# A minibinder against CDP-diacylglycerol--glycerol-3-phosphate 3-phosphatidyltransferase

A tryptophan at the start of a helix was the most distinctive residue of the site on CDP-diacylglycerol--glycerol-3-phosphate 3-phosphatidyltransferase from Pseudomonadota. Beside it ran a largely nonpolar surface bordered by aspartates. Variants of a 70-residue helical minibinder were compared at this site, each made by one edit to the current lead, which was initially the starting design. All structures and effects on binding described here came from computational prediction, and none was measured in an experiment.

Target sequence: MGDPKSMSDDQFLAAFLDSSMPPAGFDHLGHMRAAWLLLQRRPFEDAVAETCNAIARLATRLGVPEKYNRTLSEALVRLMAHGGASNRALSWPDFLAANADLVGDARRVLVRHYSDETLYSEAARECFTAPDRQPLPL

Starting binder sequence: MLEEMYELNAYLASFLTEESAKKYRKRVEEVMAKDISDEEKVEELRAIMEEILAQINKERAERYNSGGNQ

In silico complex, binder last:
Amino acid sequence: MGDPKSMSDDQFLAAFLDSSMPPAGFDHLGHMRAAWLLLQRRPFEDAVAETCNAIARLATRLGVPEKYNRTLSEALVRLMAHGGASNRALSWPDFLAANADLVGDARRVLVRHYSDETLYSEAARECFTAPDRQPLPL
Amino acid sequence: MLEEMYELNAYLASFLTEESAKKYRKRVEEVMAKDISDEEKVEELRAIMEEILAQINKERAERYNSGGNQ
């Protein structure tokens, strides 16, 4: 099994979507890369839904369905789109360099929009929940 | 948290020239070897991460100046 971080874009996305991604690819960077690839390739709302659904399936496949949080996943995708993830002129490294806050400390970004009480509520885990603080930019 | 930040720095360095990547990998290992808390290591690695990202932009601009397609 190859290192997820050395996979080509097509290999990575295929493994993510068919739930064959090894556990090492099911981390924050892996979620971002999957979201980035889908935002590059799909209409926005389809990319949001497909990313979130793939994360949910992969969490179940890896035996950690309780780690899936729909609101957290969807908020990340929406923040990435705002940060230019749909812009096909930006390569993956360029996108990462432009969004260092999401890359290195996404929780610090998320707290601008959500309290922990709202974000980690049972309702927020199951269904996308609107921010209780600042609105998401998308 | 520490392991994830370590792996993130290693991944981002892979977008640099071999010379630059070697420099940043050495700095990351120096942080890991320090006798400080994991939280302090995470913050030092975050600062290195930001430097690596800036270097990625710089090296992209240099490729552009050298008439460079990749």
């Amino acid at each position: 099994m190859g290192d997820p971080k050395s996979m080509s874009d097509d290999q990575f996305l295929a493994a993510f979507l068919d739930s064959s991604m090894p556990p090492a690819g099911f981390d924050h960077l892996g979620h971002m890369r999957a979201a980035w690839l889908l935002l590059q390739r799909r209409p926005f709302e389809d990319a949001v839904a497909e990313t979130c659904n793939a994360i949910a399936r992969l969490a179940t496949r890896l035996g950690v369905p309780e780690k899936y949080n729909r609101t957290l996943s969807e908020a990340l995708v929406r923040l990435m789109a705002h940060g230019g993830a749909s812009n096909r002129a930006l390569s993956w490294p360029d996108f990462l360099a432009a969004n260092a806050d999401l890359v290195g400390d996404a929780r610090r970004v998320l707290v601008r929009h959500y309290s922990d009480e709202t974000l980690y509520s049972e309702a927020a885990r199951e269904c996308f929940t609107a921010p209780d603080r600042q609105p998401l930019p998308l | 948290m520490l392991e994830e930040m370590y792996e993130l720095n290693a991944y981002l360095a892979s977008f640099l020239t071999e010379e630059s990547a070697k420099k940043y990998r050495k700095r990351v290992e120096e942080v890991m070897a320090k006798d400080i808390s994991d939280e302090e290591k995470v913050e030092e690695l975050r600062a290195i991460m930001e430097e690596i990202l800036a270097q990625i932009n710089k090296e992209r601009a240099e490729r552009y100046n050298s008439g460079g397609n990749q």

## The target's Trp92 helix and nearby Lys5

The edit Tyr11→Glu replaced a tyrosine in the binder's first helix that lay against target Lys5 and Leu29 and formed a hydrogen bond with target Trp92. It was predicted to impair binding. The variant could not be placed reliably on the target, but a shorter, charged side chain was probably a poor substitute for a ring tipped with a hydroxyl.

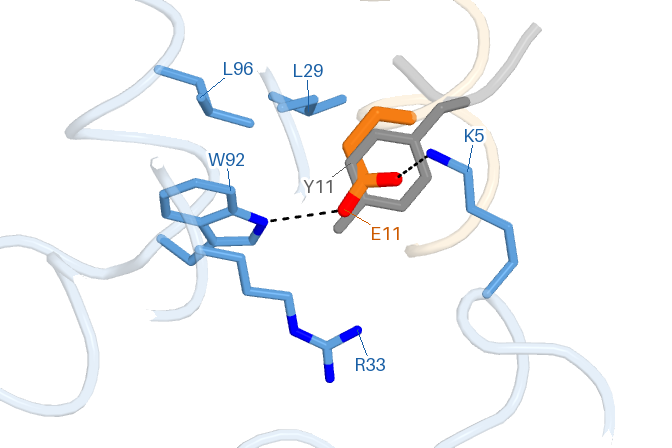
Tyr11→Glu is shown with the old side chain in gray, the new one in orange, and target residues including Lys5, Leu29 and Trp92 in blue. In every panel, a dashed line is a polar contact in that particular model; some don't hold up in repeat predictions, and the text doesn't count them.

In the binder's third helix, Leu53→Ile altered a residue that rested on target Leu96, Ala97 and Ala100. Predicted binding was much weaker, and no dependable arrangement of the complex emerged. The two side chains are equal in size, which pointed to shape: isoleucine branches next to the backbone and may have fitted this patch poorly.

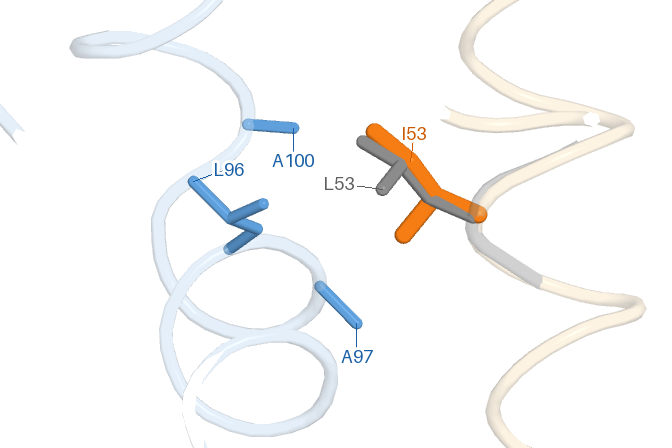
Leu53→Ile is overlaid on the earlier design's pose, with target Leu96, Ala97 and Ala100.

Phe15→Trp enlarged a first-helix ring that sat against target Pro93. This variant ranked worse, and its contacts were uncertain. Aromatic rings often stack well on proline, but the larger indole may have needed more room than was available.

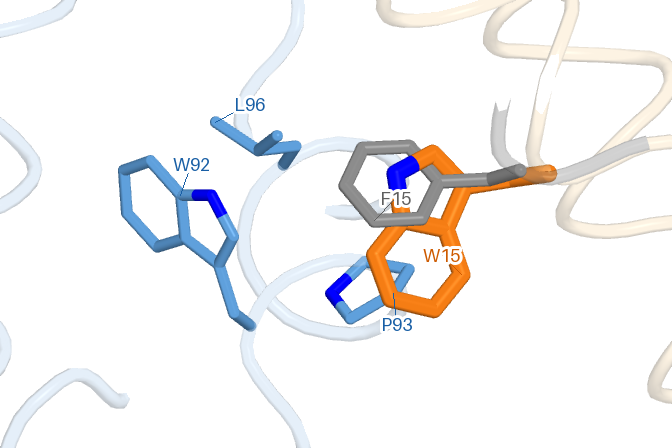
Phe15→Trp appears beside target Trp92, Pro93 and Leu96.

Glu7→Asp shortened an acidic side chain in the first helix that only grazed target Lys5. The edit was predicted to be tolerated, with essentially no change, and was not carried forward. Aspartate grazed the same lysine, suggesting that length mattered little at this peripheral position when the charge was preserved.

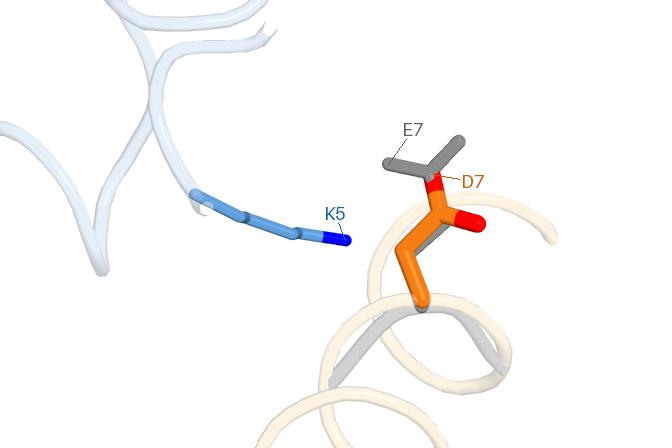
Glu7→Asp is shown with target Lys5.

## Along the binder's third helix

Arg46→Asn replaced an arginine that hydrogen-bonded to the backbone of target Gly104 and lay against target Asp105, forming a salt bridge with it. Predicted binding was weaker, so the starting design remained the current lead. The new complex was too uncertain to interpret, although the short, neutral asparagine probably lacked the reach to replace these interactions.

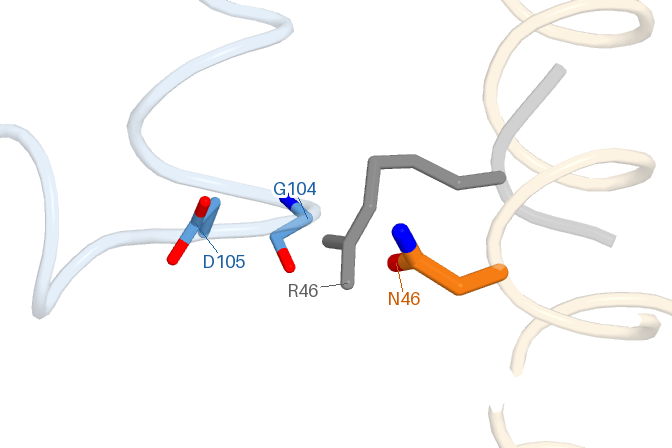
Arg46→Asn is drawn with target Gly104 and Asp105.

Near the end of the same helix, Tyr64→Arg changed a residue that had no consistent contact with the target. The variant ranked better and became the current lead. Arg64 had no stable partner either, but binder Arg60 gained a hydrogen bond to target Ser91, and binder Glu4 came close to the similarly charged target Asp27. Extra positive charge may have suited the region around target Asp94, though no direct contact explained the gain.

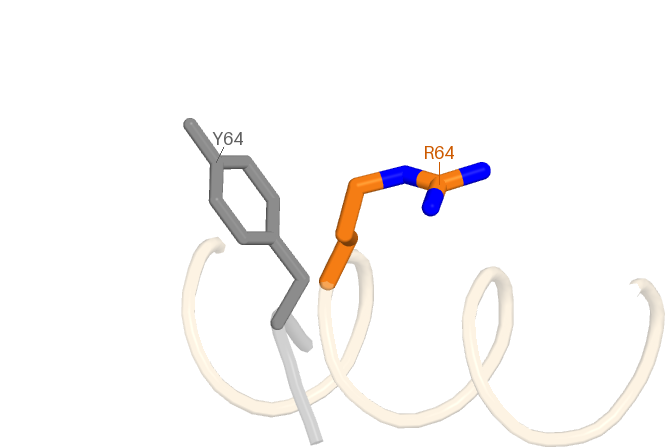
Tyr64→Arg is shown with no target residue near enough to be drawn.

Leu53→Phe put an aromatic ring where the binder's leucine now touched target Val103 as well as Leu96, Ala97 and Ala100. The edit was predicted to be damaging. No trustworthy placement was obtained, and the rigid ring may have been too bulky to let the binder and target helices lie close together.

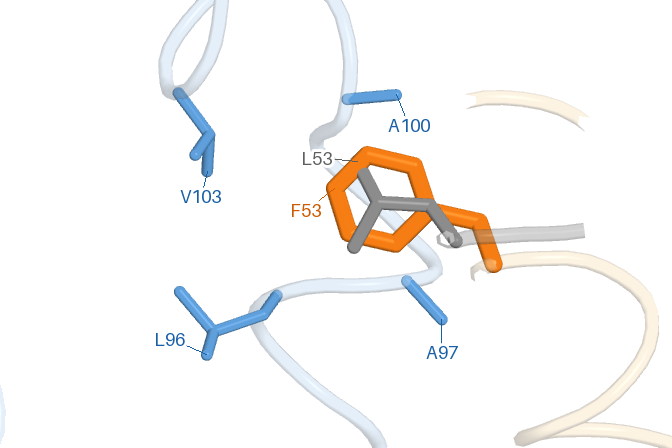
Leu53→Phe appears among target Leu96, Ala97, Ala100 and Val103.

Arg60→Asn removed a binder arginine that hydrogen-bonded to target Ser91, leaned on Pro93 and Asp94, and formed a salt bridge with Asp94. The variant ranked worse than the current lead, and its position on the target was unresolved. Losing both the length and the positive charge needed to engage the aspartate was a plausible cause.

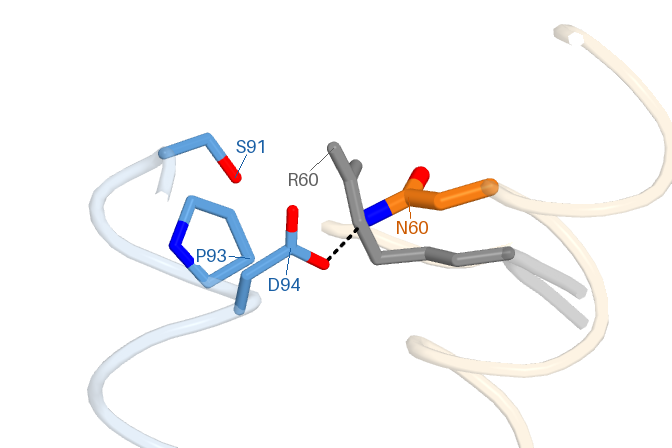
Arg60→Asn is shown near target Ser91, Pro93 and Asp94.

## The nonpolar surface around target Leu29 and Val103

Leu8→Gly removed a first-helix side chain that contacted target Leu29 and Val103. Predicted binding was much stronger, and this variant, which also carried Arg64, became the current lead. Gly8 only brushed Leu29, and binder Tyr11 lost its contact with that residue. Binder Met49 shifted from target Gly104 to Val103, while binder Arg46 gained packing against Gly104. Glycine usually costs helix stability, but here the freed space may have let the binder settle more favorably.

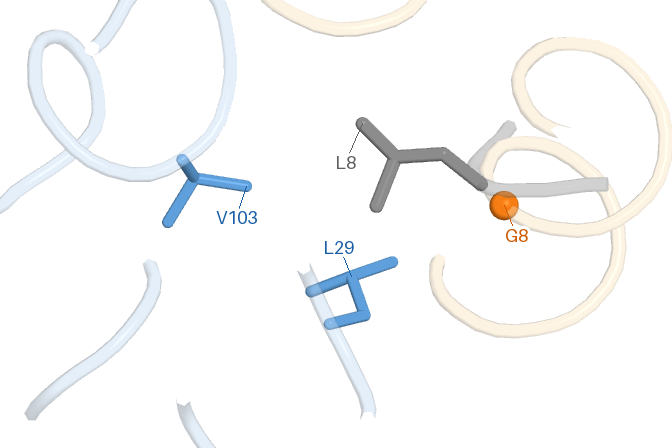
Leu8→Gly is drawn with target Leu29 and Val103.

Leu53→Trp introduced the largest aromatic side chain at the binder position facing target Leu96, Ala97, Ala100 and Val103. It ranked far worse and yielded no credible bound structure. Taken with the isoleucine and phenylalanine variants, this suggested that the patch required leucine's size and shape as well as its hydrophobicity.

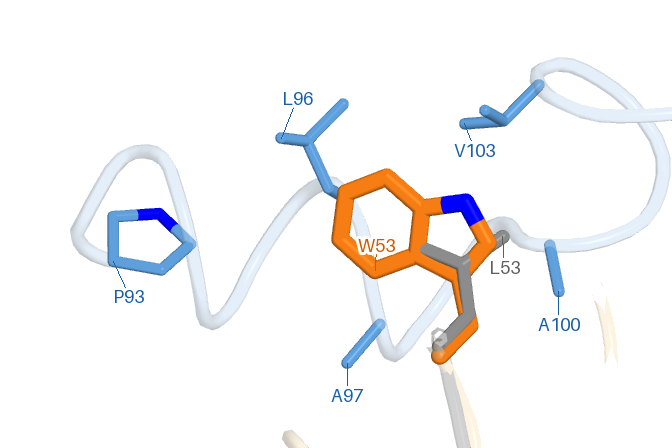
Leu53→Trp is superimposed on the earlier design's pose, with target residues including Leu96, Ala97, Ala100 and Val103.

## Binder position 11, opposite target Trp92

In the current lead, binder Tyr11 still lay against target Lys5 and hydrogen-bonded to Trp92, and Tyr11→Ile exchanged it for a branched aliphatic residue. The edit was predicted to impair binding severely. Its contacts could not be assigned, but isoleucine has no polar side-chain group and was probably also too short to fill the tyrosine's place.

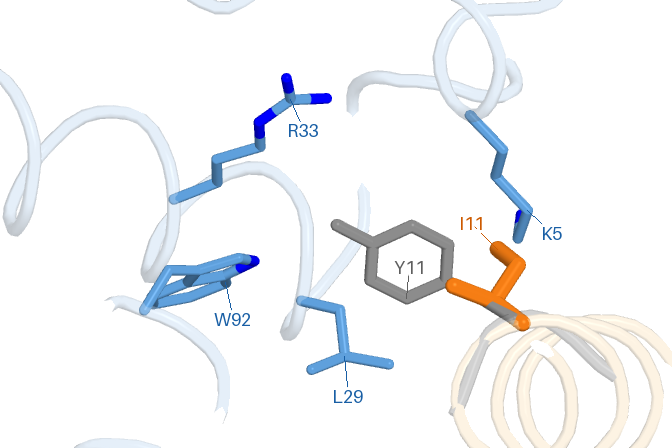
Tyr11→Ile is laid onto the earlier design's pose beside target Lys5, Leu29, Arg33 and Trp92.

Tyr11→His offered a smaller, polar ring to the same target residues, Lys5 and Trp92. Predicted binding was far weaker, with no well-defined complex. Although histidine can form hydrogen bonds, its nitrogens lie closer to the backbone than a tyrosine hydroxyl and may not have reached the tryptophan.

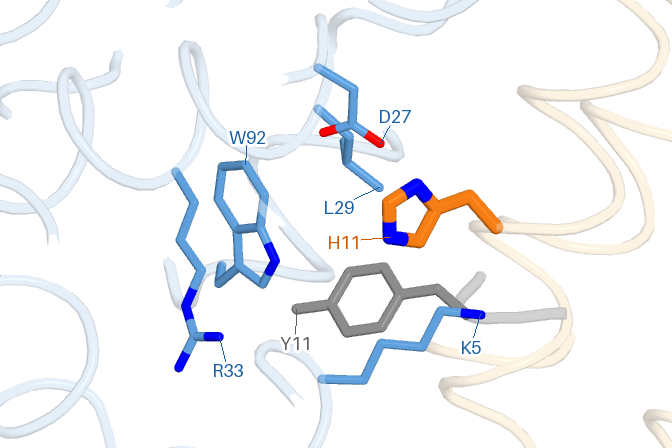
Tyr11→His appears with target residues including Lys5, Leu29 and Trp92.

With Tyr11→Arg, a long, positively charged side chain replaced the ring that had met target Lys5 and Trp92. This variant ranked much worse, and its orientation on the target was unclear. Arginine had sufficient length, but its flexibility and its charge near target Lys5 and Arg33 may have counted against it.

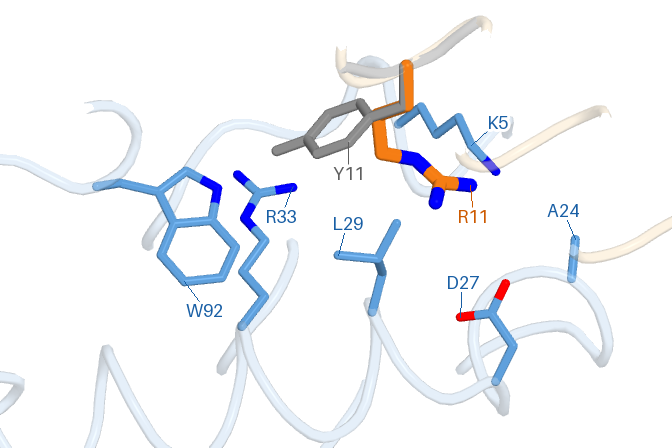
Tyr11→Arg is overlaid on the earlier design's pose, with target residues including Lys5, Asp27, Arg33 and Trp92.

Tyr11→Phe kept the ring and removed only the hydroxyl, the group able to hydrogen-bond with target Trp92. The edit was predicted to be highly damaging, and Tyr11 was retained. No reliable structure showed where the phenylalanine went, but this minimal change gave the clearest indication that the hydrogen bond mattered. All the replacements at this position were consistent with a need for a polar group held at tyrosine's reach.

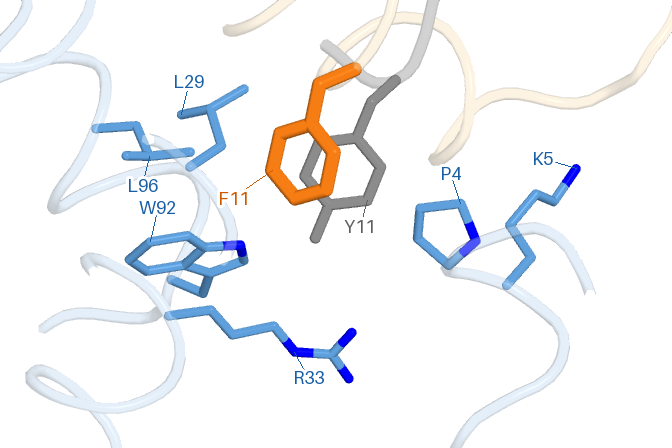
Tyr11→Phe is shown with target residues including Lys5, Leu29, Trp92 and Leu96.

## The polar edges at target Asp105 and Asp27

Arg46→Lys preserved the positive charge of a binder residue that now rested on target Gly104 and Asp105 and hydrogen-bonded to the Gly104 backbone. Predicted binding was much weaker, and the variant could not be positioned with confidence. Since neither lysine nor asparagine had substituted for it, arginine's long reach and flat, hydrogen-bonding guanidinium group probably mattered more than charge alone.

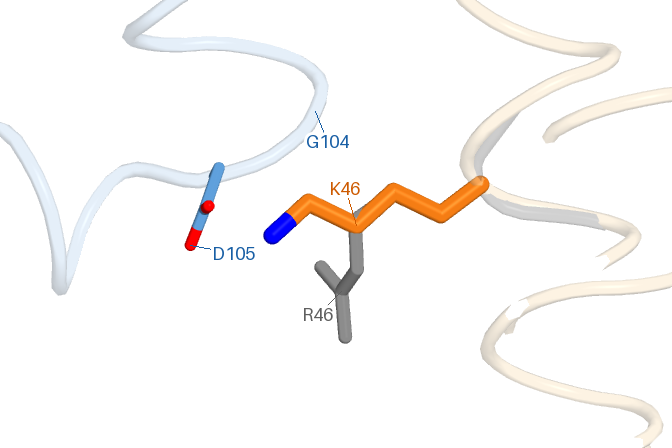
Arg46→Lys is superimposed on the earlier design's pose next to target Gly104 and Asp105.

Glu4→Lys reversed the charge of a first-helix residue that touched target Asp27, despite their shared negative charge, and hydrogen-bonded to the backbone of target His28. The variant ranked far worse. Its bound structure was uncertain, so any pairing with Asp27 could not be confirmed. A glutamate side chain can accept a hydrogen bond from a backbone amide whereas lysine's cannot, and that bond may have outweighed the repulsion.

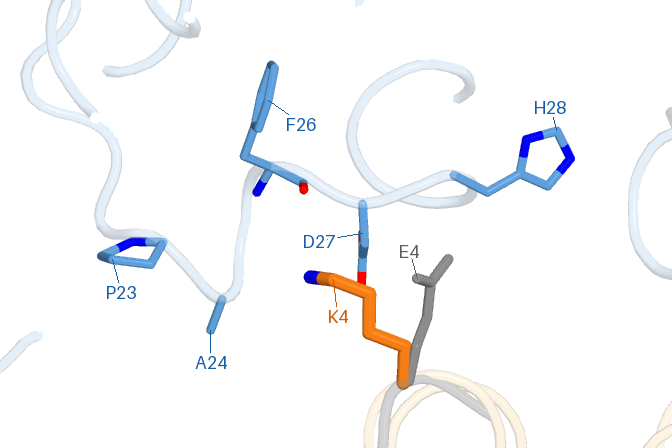
Glu4→Lys is laid onto the earlier design's pose, with target residues including Phe26, Asp27 and His28.

## Binder positions facing target Ala97 and Leu29

Asn57→Ala trimmed a polar residue in the third helix that sat against target Ala97. The edit was predicted to improve binding and joined Gly8 and Arg64 in the current lead. Ala57 made only glancing contact with Ala97, so added packing did not explain the result. Alanine may have helped by favoring the helix, or by removing an amide from a nonpolar surface.

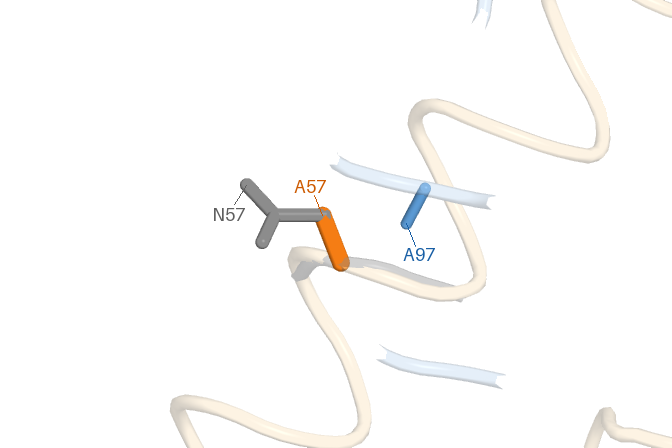
Asn57→Ala is drawn with target Ala97.

Gly8→Phe placed a large ring where the binder's glycine had scarcely reached target Leu29. Predicted binding was weaker, and the edit was not kept. Phe8 lay against target Asp27, His28 and Leu29, and binder Met49 regained its contact with target Gly104. That Met49 contact had also been present with Leu8, suggesting that bulk at position 8 held the binder in a less favorable arrangement despite touching more of the target.

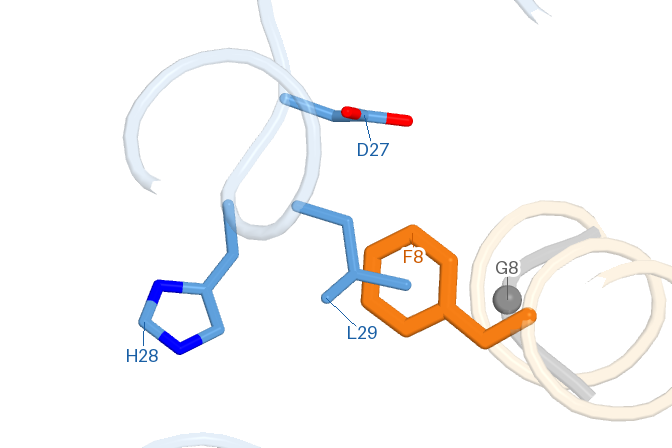
Gly8→Phe appears beside target Asp27, His28 and Leu29.

## The interface as a whole

The best design combined Leu8→Gly, Asn57→Ala and Tyr64→Arg. It ranked far better than the starting design, and its interface was predicted with confidence.

Final binder sequence: MLEEMYEGNAYLASFLTEESAKKYRKRVEEVMAKDISDEEKVEELRAIMEEILAQIAKERAERRNSGGNQ

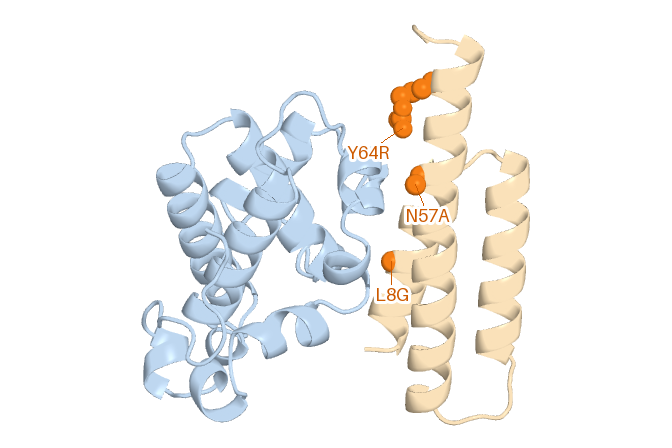
The whole final complex is shown with the target in pale blue, the binder in pale orange, and side chains that differ from the start as orange spheres.

On the binder's first helix, the predictions favored tyrosine at position 11, with its hydroxyl available to target Trp92, and phenylalanine over tryptophan at position 15, against target Trp92 and Pro93. On the third helix they favored leucine at position 53, fitted to target Leu96, Ala97, Ala100 and Val103. Binder Met49 and Ile56 extended this nonpolar contact, although neither was varied.

At the edges, the predictions favored arginine at position 46 for the target's Gly104 backbone, arginine at position 60 for target Ser91 and Asp94, and glutamate at position 4 for the target's His28 backbone. Arginine was also preferred at position 64, where it formed a salt bridge with target Asp94 in the final model, though not when first introduced. Small residues were preferred at positions 8 and 57, where lighter contact accompanied stronger predicted binding.

The changes to avoid, according to these predictions, were bulk at position 8, aromatic rings or altered branching at position 53, and loss of the polar groups at positions 4, 11, 46 and 60, even through exchanges as conservative as tyrosine to phenylalanine or arginine to lysine.